# Shaping a minibinder against a Streptomyces SsgA family protein

The target was a Streptomyces protein of the SsgA family, whose members regulate sporulation and cell division.

Target sequence: MPITLEQATGARLLTADEQELAVPATLRYTSADPQSVHFVFPPWISLDGEEVTWRFARVLLEQGMQTPAVLGNVHVRPYGPSRTVVELRAEEGVAAVTFATSVLRRFLVSSLRVGD

Its binding site combined several strands, a short helix and the neighboring loops. Against that surface sat a 65-residue minibinder.

Starting binder: MRERVLRFLKRFGFDIDDARIKIEESKNGITVYIKYPNKEYTIKFIYDPEAGKYILMSIEERELQ

Here is the predicted structure of the unmutated complex.
Amino acid sequence: MPITLEQATGARLLTADEQELAVPATLRYTSADPQSVHFVFPPWISLDGEEVTWRFARVLLEQGMQTPAVLGNVHVRPYGPSRTVVELRAEEGVAAVTFATSVLRRFLVSSLRVGD
Amino acid sequence: MRERVLRFLKRFGFDIDDARIKIEESKNGITVYIKYPNKEYTIKFIYDPEAGKYILMSIEERELQ
């Protein structure tokens, strides 16, 4: 039976130069998908009002919290001294969301216990 | 497309009755321009092909003088 860890956190969508929008997000990890993390965003962030999930490699998050890391169209890097930005890149732009690095670290530590 | 955008704007809290709204679609995104008498907004969505959804990328507000 798979075990799922969820951690609510206040994320910040970078909407313009020096502007941010508060986004309540859920960090999700499941033993059924142990190599990935899932960042779940509320329905209002999508055009059609549907919940949005970003699924990407756990190792990318771990590496990107320390130094810029890229896999596919997902980029992760430190963003100032206390935050980490996760970017979904496309031809016509970037969706960028920042998180407190301490929250991401606790989430990843907790996920090790679920993944066992 | 226009009805999907208007529905989004209403849910997000924009008053669409007082606005002039222009929508530009591209292969991988949507740009919405919302103009009021004294300000305008530009909202961009990018298409995430793995999720099959347009997601909010940016909102920019500019005051008009």
């Amino acid at each position: 039976m798979p075990i799922t860890l969820e951690q609510a956190t206040g994320a910040r969508l970078l909407t313009a130069d020096e502007q941010e929008l508060a986004v309540p997000a859920t960090l999700r990890y499941t033993s059924a998908d142990p190599q990935s993390v899932h960042f779940v965003f509320p329905p209002w962030i999508s055009l059609d009002g549907e919940e949005v999930t970003w699924r990407f490699a756990r190792v990318l998050l771990e590496q990107g919290m320390q130094t810029p890391a890229v896999l596919g169209n997902v980029h992760v890097r430190p963003y100032g001294p206390s935050r980490t930005v996760v970017e979904l890149r496309a031809e016509e732009g970037v969706a960028a969301v920042t998180f407190a690095t301490s929250v991401l670290r606790r989430f990843l530590v907790s996920s090790l216990r679920v993944g066992d | 497309m226009r009805e999907r955008v208007l529905r989004f704007l209403k849910r997000f809290g924009f008053d669409i009755d007082d606005a002039r709204i222009k929508i530009e679609e591209s292969k991988n995104g949507i740009t919405v321009y919302i103009k009021y008498p004294n300000k305008e907004y530009t909202i961009k969505f990018i298409y995430d092909p793995e999720a099959g959804k347009y997601i909010l990328m940016s909102i920019e507000e500019r005051e008009l003088q």

The binder's first helix lay beside target Trp44, Ser46 and Leu47. Its fourth strand made backbone hydrogen bonds with target Thr15, Ile45 and Leu47, while its first and third strands approached the stretch from target Leu88 to Ala95.

All the structures and outcomes here were computed, from an assessment of each modelled interface, and none was measured. Each mutant was compared with its parent, the best design up to that point.

## Arg4 to Lys

We began in the binder's first helix, where Arg4 rested against target Leu47 and formed a salt bridge with target Asp48. With lysine in its place, predicted binding was reduced.

The salt bridge survived, but the Leu47 contact did not. Arginine's broad, flat tip probably supplied packing that lysine could not match. The parent stayed.

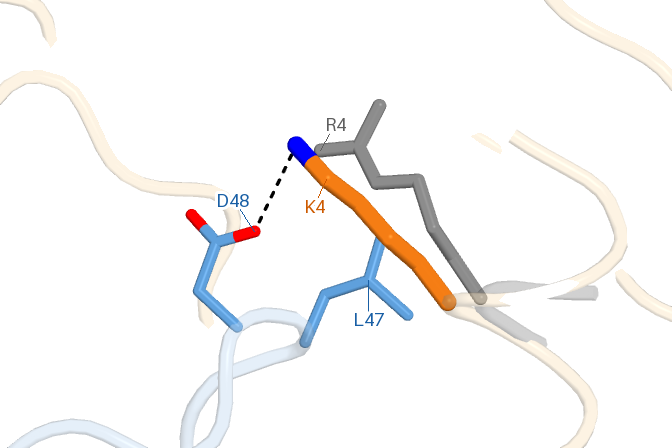
Binder Arg4 to Lys beside target Leu47 and Asp48, with the old side chain gray, the new one orange and target residues blue. Dashes in these pictures mark polar contacts in a single prediction; the discussion ignores those that don't recur across predictions.

## Ser26 to Leu

Ser26, on the binder's first strand, hydrogen bonded to target Glu92. The leucine mutant outperformed the parent in silico.

Leucine traded that bond for packing against the same residue. Glutamate has a nonpolar stem beneath its charge, and covering it may have been worth more than an exposed hydrogen bond competing with water. This mutant became the parent.

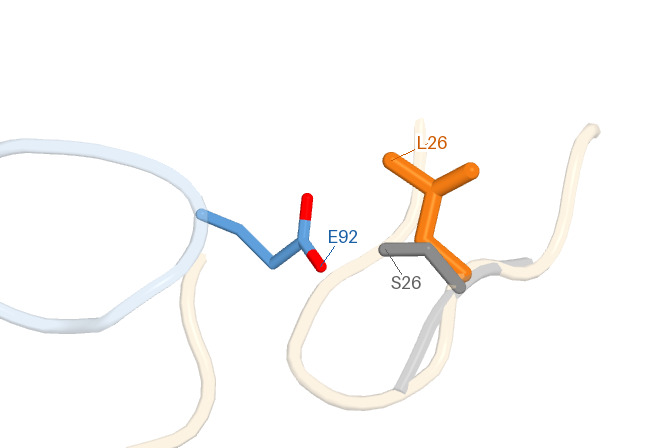
Binder Ser26 to Leu beside target Glu92.

## Leu26 to Glu, Ile46 to Leu, Tyr54 to Arg and Glu60 to Leu

Four binder strand positions changed together. Leu26 had leaned on target Glu92, and Ile46 on target Ala90, Gly93 and Ala95. Tyr54 had packed and paired backbones with target Leu47, while Glu60 only grazed target Thr15 and Ala16. Predicted binding was sharply reduced.

No reliable bound arrangement emerged, so there were no new contacts to read. Placing a glutamate beside target Glu92 was one plausible problem among several, and none of the four was kept.

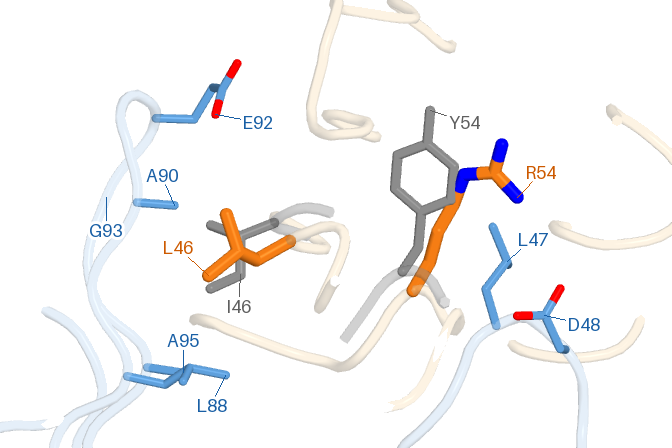
Binder Ile46 to Leu and Tyr54 to Arg, with target Leu47, Asp48, Leu88, Ala90, Glu92, Gly93 and Ala95.

## Asp48 to Leu and Tyr54 to Leu

Binder Asp48, on the third strand, lay against target Leu88, and binder Tyr54 held target Leu47 from the fourth. Making both leucine improved predicted binding.

Binder Leu48 now reached target Trp54 as well as Leu88, and binder Leu54 preserved the packing and backbone bond of the tyrosine. Removing a charge from a greasy patch seemed a likely benefit, though neither substitution was tested alone. Both were carried forward.

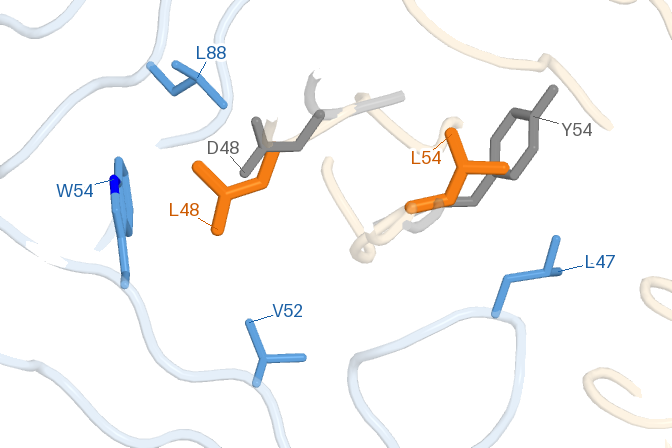
Binder Tyr54 to Leu and Asp48 to Leu, with target Leu47, Val52, Trp54 and Leu88.

## Phe12 to Leu

Back on the binder's helix, Phe12 nestled against target Leu21 and Trp44. Its replacement by leucine underperformed badly in silico.

The leucine found no lasting contact with the target. In this parent, the ring's reach apparently mattered, and being hydrophobic was not enough. Phe12 remained.

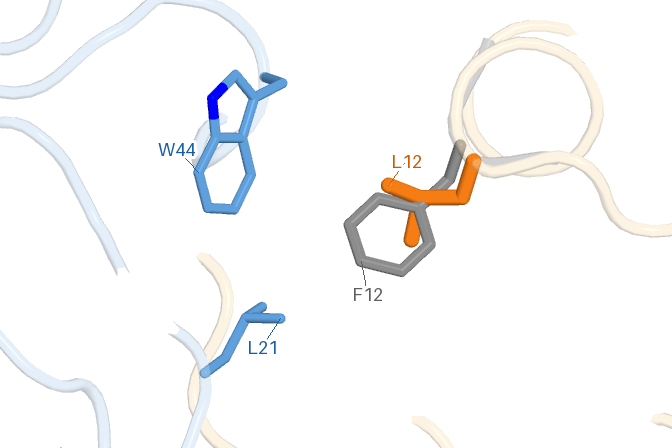
Binder Phe12 to Leu near target Leu21 and Trp44.

## Met57 to Pro

Met57 extended from the binder's fourth strand onto target Gly93, Val94 and Ala95. Proline here greatly reduced predicted binding.

It touched target Ile45 instead, and nearby binder residues lost hydrogen bonds to target Glu92. Proline is short and has no backbone NH, so it probably both vacated the surface and distorted the strand. The parent was retained.

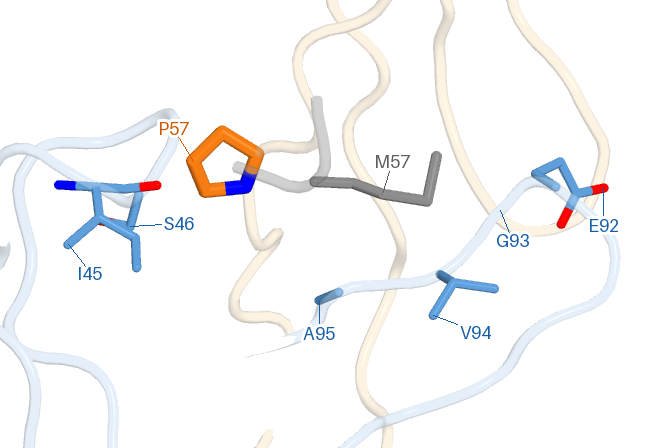
Binder Met57 to Pro, with target Ile45, Ser46, Glu92, Gly93, Val94 and Ala95.

## Asn28 to Lys and Ile59 to Lys

The binder's loop residue Asn28 packed and hydrogen bonded with target Glu92, while Ile59 paired its backbone with target Thr15. The double lysine mutant underperformed in silico.

Binder Lys28 kept only a backbone hydrogen bond, forming no salt bridge with the glutamate, and Lys59 lost the strand pairing. Either loss could have been responsible, and both substitutions were dropped.

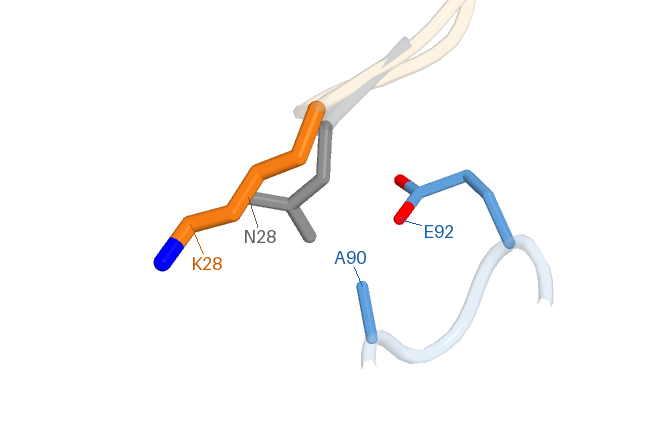
Binder Asn28 to Lys near target Ala90 and Glu92.

## Phe12 to Tyr, Ile46 to Gln, Leu48 to Met and Lys53 to Arg

In the parent, Phe12 touched target Leu21 and Trp44, Ile46 touched target Leu88 and Ala90, and Leu48 touched target Trp54 and Leu88. Lys53 lay along target Val52 and made a salt bridge with target Glu50. Together these substitutions caused a large reduction in predicted binding.

Binder Arg53 preserved the salt bridge, but Tyr12 and Gln46 merely brushed the target, and Met48 shifted to target Ala95. Packing had thinned in several places, which probably explained the result. The parent stood.

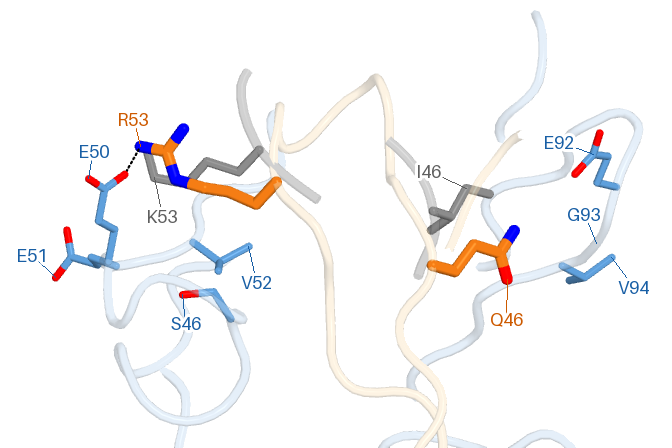
Binder Lys53 to Arg and Ile46 to Gln, with target Ser46, Glu50, Glu51, Val52, Glu92, Gly93 and Val94.

## Arg11 to Asn, Leu48 to Tyr, Lys53 to Gln and Met57 to Leu

Binder Arg11 hydrogen bonded to the backbone of target Leu47. Leu48 covered target Trp54 and Leu88, Lys53 paired with target Glu50, and Met57 lay over target Gly93 to Ala95. This mutant fell far short of the parent in silico.

Binder Tyr48 and Gln53 made new hydrogen bonds, and Leu57 kept part of the methionine's packing. However, Asn11 lost touch with the target, and the Glu50 salt bridge and Trp54 contact disappeared. The new bonds apparently could not compensate, and the set was discarded.

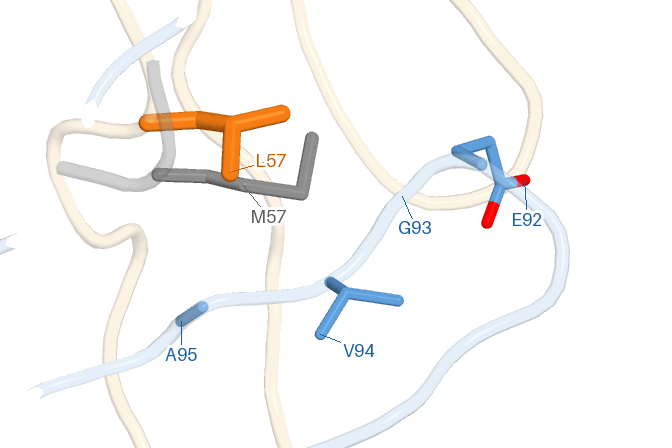
Binder Met57 to Leu beside target Glu92, Gly93, Val94 and Ala95.

## Phe8 to Tyr and Ser58 to Asp

Phe8, on the binder's helix, packed against target Ser46 and Leu47, and Ser58, on the fourth strand, against target Thr15. With both replaced, predicted binding was strongly reduced.

Each gained a hydrogen bond to the target backbone, Tyr8 at Trp44 and Asp58 at Ala16. Meanwhile binder Arg11 moved from target Leu47 to Gly49, and bonds to target Glu92 were lost. Accommodating the tyrosine's hydroxyl may have displaced the helix. The parent did not change.

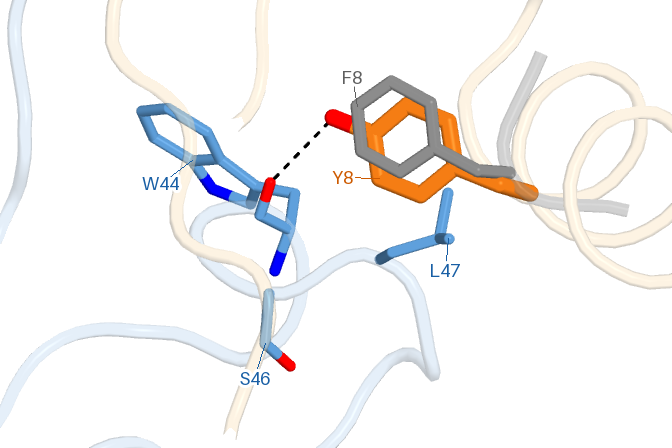
Binder Phe8 to Tyr beside target Trp44, Ser46 and Leu47.

## Phe8 to Tyr, Leu26 to Phe, Lys27 to Arg and Lys44 to Arg

Here the tyrosine came with different partners. Binder Phe8 had sat on target Ser46 and Leu47, Leu26 and the backbone of Lys27 had engaged target Glu92, and Lys44 had no stable contact. The mutant underperformed by a wide margin in silico.

Binder Phe26 still packed on target Glu92, but Arg27 lost its bond and Arg44 hardly reached the target. Tyr8 again bonded to target Trp44, and Arg11 again moved to target Gly49. That repetition cast suspicion on the tyrosine without isolating it. Nothing was kept.

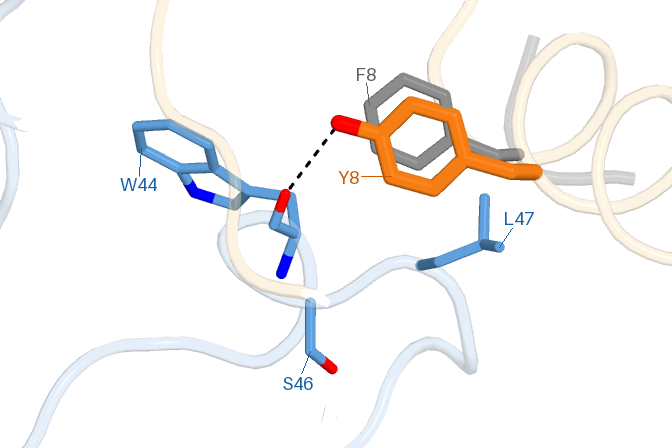
Binder Phe8 to Tyr in this combination, with target Trp44, Ser46 and Leu47.

## Glu60 to Thr

Binder Glu60, far along the fourth strand, only skimmed target Thr15 and Ala16. Threonine left predicted binding essentially unchanged.

It skimmed the same two residues, as suited a position at the interface's edge. The parent kept its glutamate.

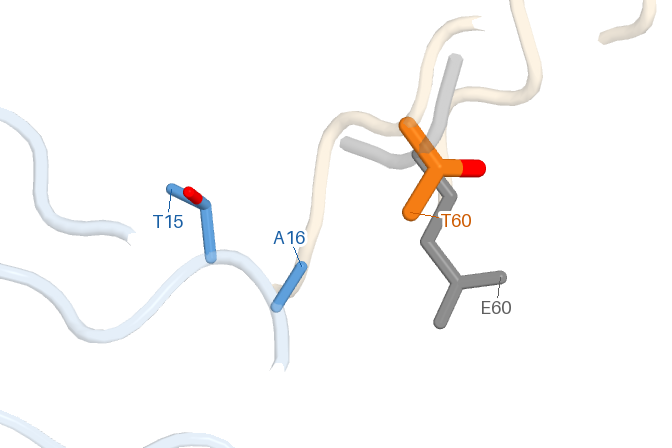
Binder Glu60 to Thr near target Thr15 and Ala16.

## Arg11 to Gly and Ile46 to Pro

Binder Arg11 reached the backbone of target Leu47, and Ile46 rested on target Leu88 and Ala90. After these two substitutions, predicted binding was drastically reduced.

The complex could not be modelled with confidence. Glycine tends to loosen a helix and proline to interrupt a strand, so the binder's own fold may have suffered. Neither went forward.

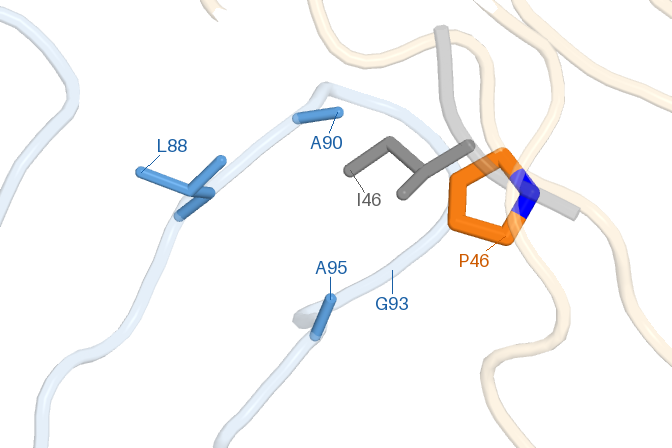
Binder Ile46 to Pro, with target Leu88, Ala90, Gly93 and Ala95.

## Ile30 to Val, Glu50 to Asp, Ile55 to Phe and Ser58 to Asp

Binder Ile30, on the second strand, touched target Leu47, and the binder's loop residue Glu50 grazed target Trp54 and Arg55. On the fourth strand, Ile55 packed against target Val52 and Ser58 against target Thr15. The combination outperformed the parent in silico.

Binder Phe55 filled a hydrophobic pocket lined by target Phe41, Ile45, Val52, Trp54 and Ala95. Asp58 again bonded to the backbone of target Ala16, while Val30 and Asp50 made little or no contact. Filling the pocket was the most appealing explanation, but the credit could not be divided. All four entered the new parent.

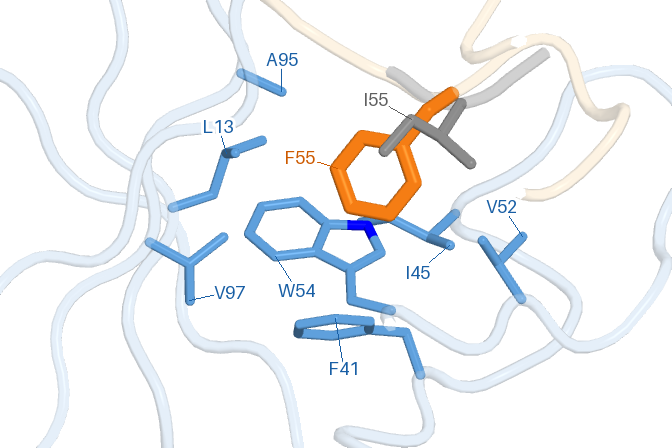
Binder Ile55 to Phe among target Leu13, Phe41, Ile45, Val52, Trp54, Ala95 and Val97.

## Arg4 to Lys, Asn28 to Gln, Lys53 to Tyr and Leu54 to Arg

Binder Arg4 contacted target Leu47 and Asp48, and Asn28 bonded to target Glu91 and Glu92. Lys53 made its salt bridge with target Glu50, and Leu54 held target Leu47. Predicted binding was much reduced in this mutant.

Binder Arg54 added a salt bridge with target Asp48, and Gln28 stayed beside both glutamates. But Tyr53 exchanged its salt bridge for a hydrogen bond, Lys4 again lost target Leu47, and so did Arg11. Those losses may have outweighed the new charge pair. The parent remained.

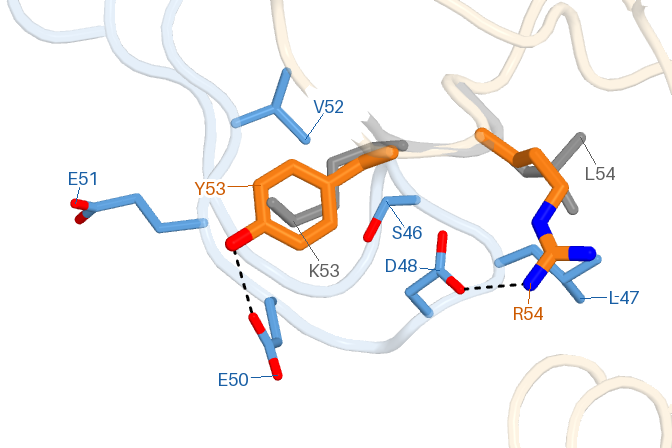
Binder Lys53 to Tyr and Leu54 to Arg, with target Ser46, Leu47, Asp48, Glu50, Glu51 and Val52.

## Phe55 to Tyr

Binder Phe55 sat among target Phe41, Ile45, Val52, Trp54 and Ala95. Adding a single hydroxyl made the mutant underperform severely in silico.

The tyrosine stayed in the pocket but touched target Leu13 instead of Phe41, and binder Leu56 lost its own hold on Leu13. The hydroxyl showed no hydrogen bond to the target, so burying it was probably costly. Phenylalanine was retained.

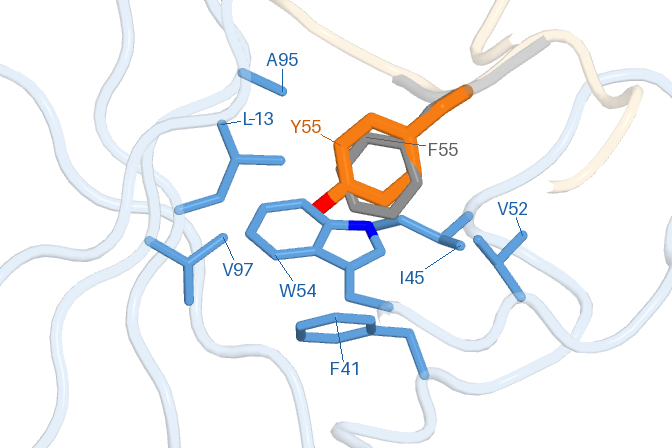
Binder Phe55 to Tyr among target Leu13, Phe41, Ile45, Val52, Trp54, Ala95 and Val97.

## Phe12 to Asp, Leu54 to Ile, Phe55 to Asn and Glu60 to Asp

In this parent, Phe12 touched target Trp44, Leu54 held target Leu47, Phe55 occupied the pocket, and Glu60 lay near the like charge of target Asp17. Changing all four reduced predicted binding steeply.

No trustworthy complex was obtained. Two aromatic rings had become small polar groups facing nonpolar surfaces, a likely though unisolated cause. The mutant was set aside.

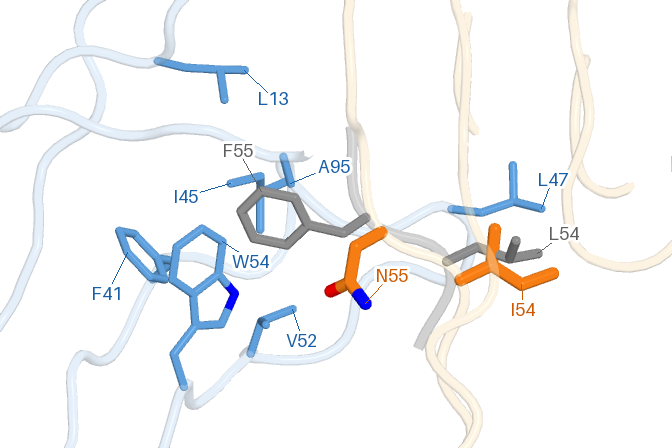
Binder Phe55 to Asn and Leu54 to Ile, with target Leu13, Phe41, Ile45, Leu47, Val52, Trp54 and Ala95.

## Phe12 to Val

Binder Phe12 still rested on target Trp44, though no longer on Leu21. With valine there, predicted binding was about unchanged.

Valine scarcely reached the tryptophan, yet leucine's similar loss of contact had been very costly earlier. The parents differed, so the ring may have mattered less once the pocket was filled, but the contacts did not settle this. Phe12 stayed.

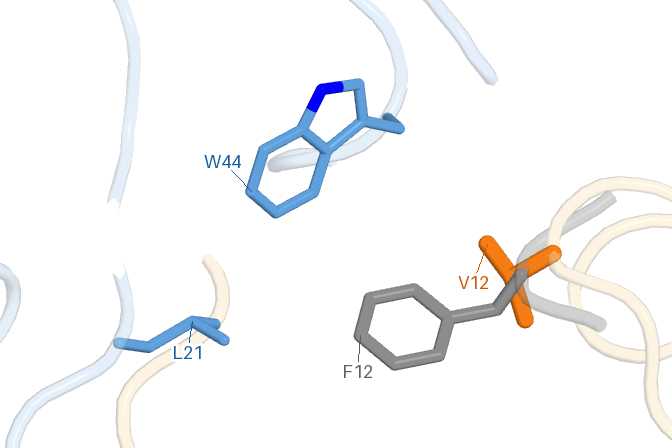
Binder Phe12 to Val near target Leu21 and Trp44.

## What the predictions favored

The best design overall carried Ser26 to Leu, Ile30 to Val, Asp48 to Leu, Glu50 to Asp, Tyr54 to Leu, Ile55 to Phe and Ser58 to Asp. It far outperformed the starting binder in silico, and its interface was modelled with confidence.

Final binder: MRERVLRFLKRFGFDIDDARIKIEELKNGVTVYIKYPNKEYTIKFIYLPDAGKLFLMDIEERELQ

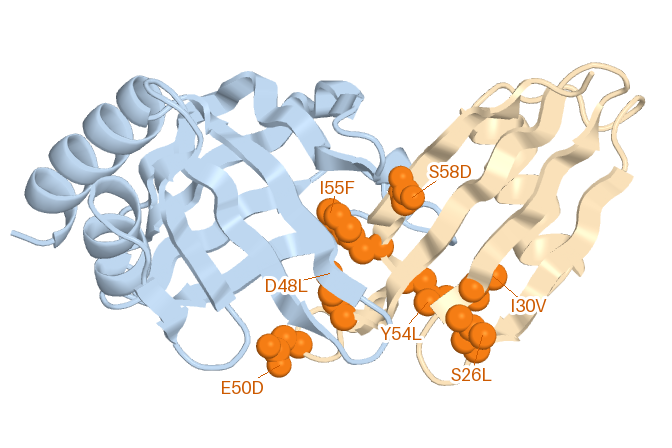
The final complex, with the target pale blue, the binder pale orange and side chains that differ from the start as orange spheres.

The predictions favored a binder whose fourth strand paired with the target backbone through Leu54 and Leu56 and presented nonpolar side chains. Phenylalanine at binder position 55 suited the pocket around target Phe41 and Trp54, with Leu48 beside it and Met57 over target Gly93 and Val94. Leucine at position 26 was preferred to serine against target Glu92.

Around target Leu47, the favored design kept binder Arg4, Phe8 and Arg11, with Arg4 and Lys53 pairing with target Asp48 and Glu50. The need for a ring at binder position 12 appeared to depend on the parent, and position 60 tolerated threonine.

The predictions argued against a hydroxyl on the ring at position 55, proline at 57 and lysine at 4. More tentatively, they disfavored tyrosine at 8, proline at 46, and new hydrogen bonds or charges gained at the expense of existing packing.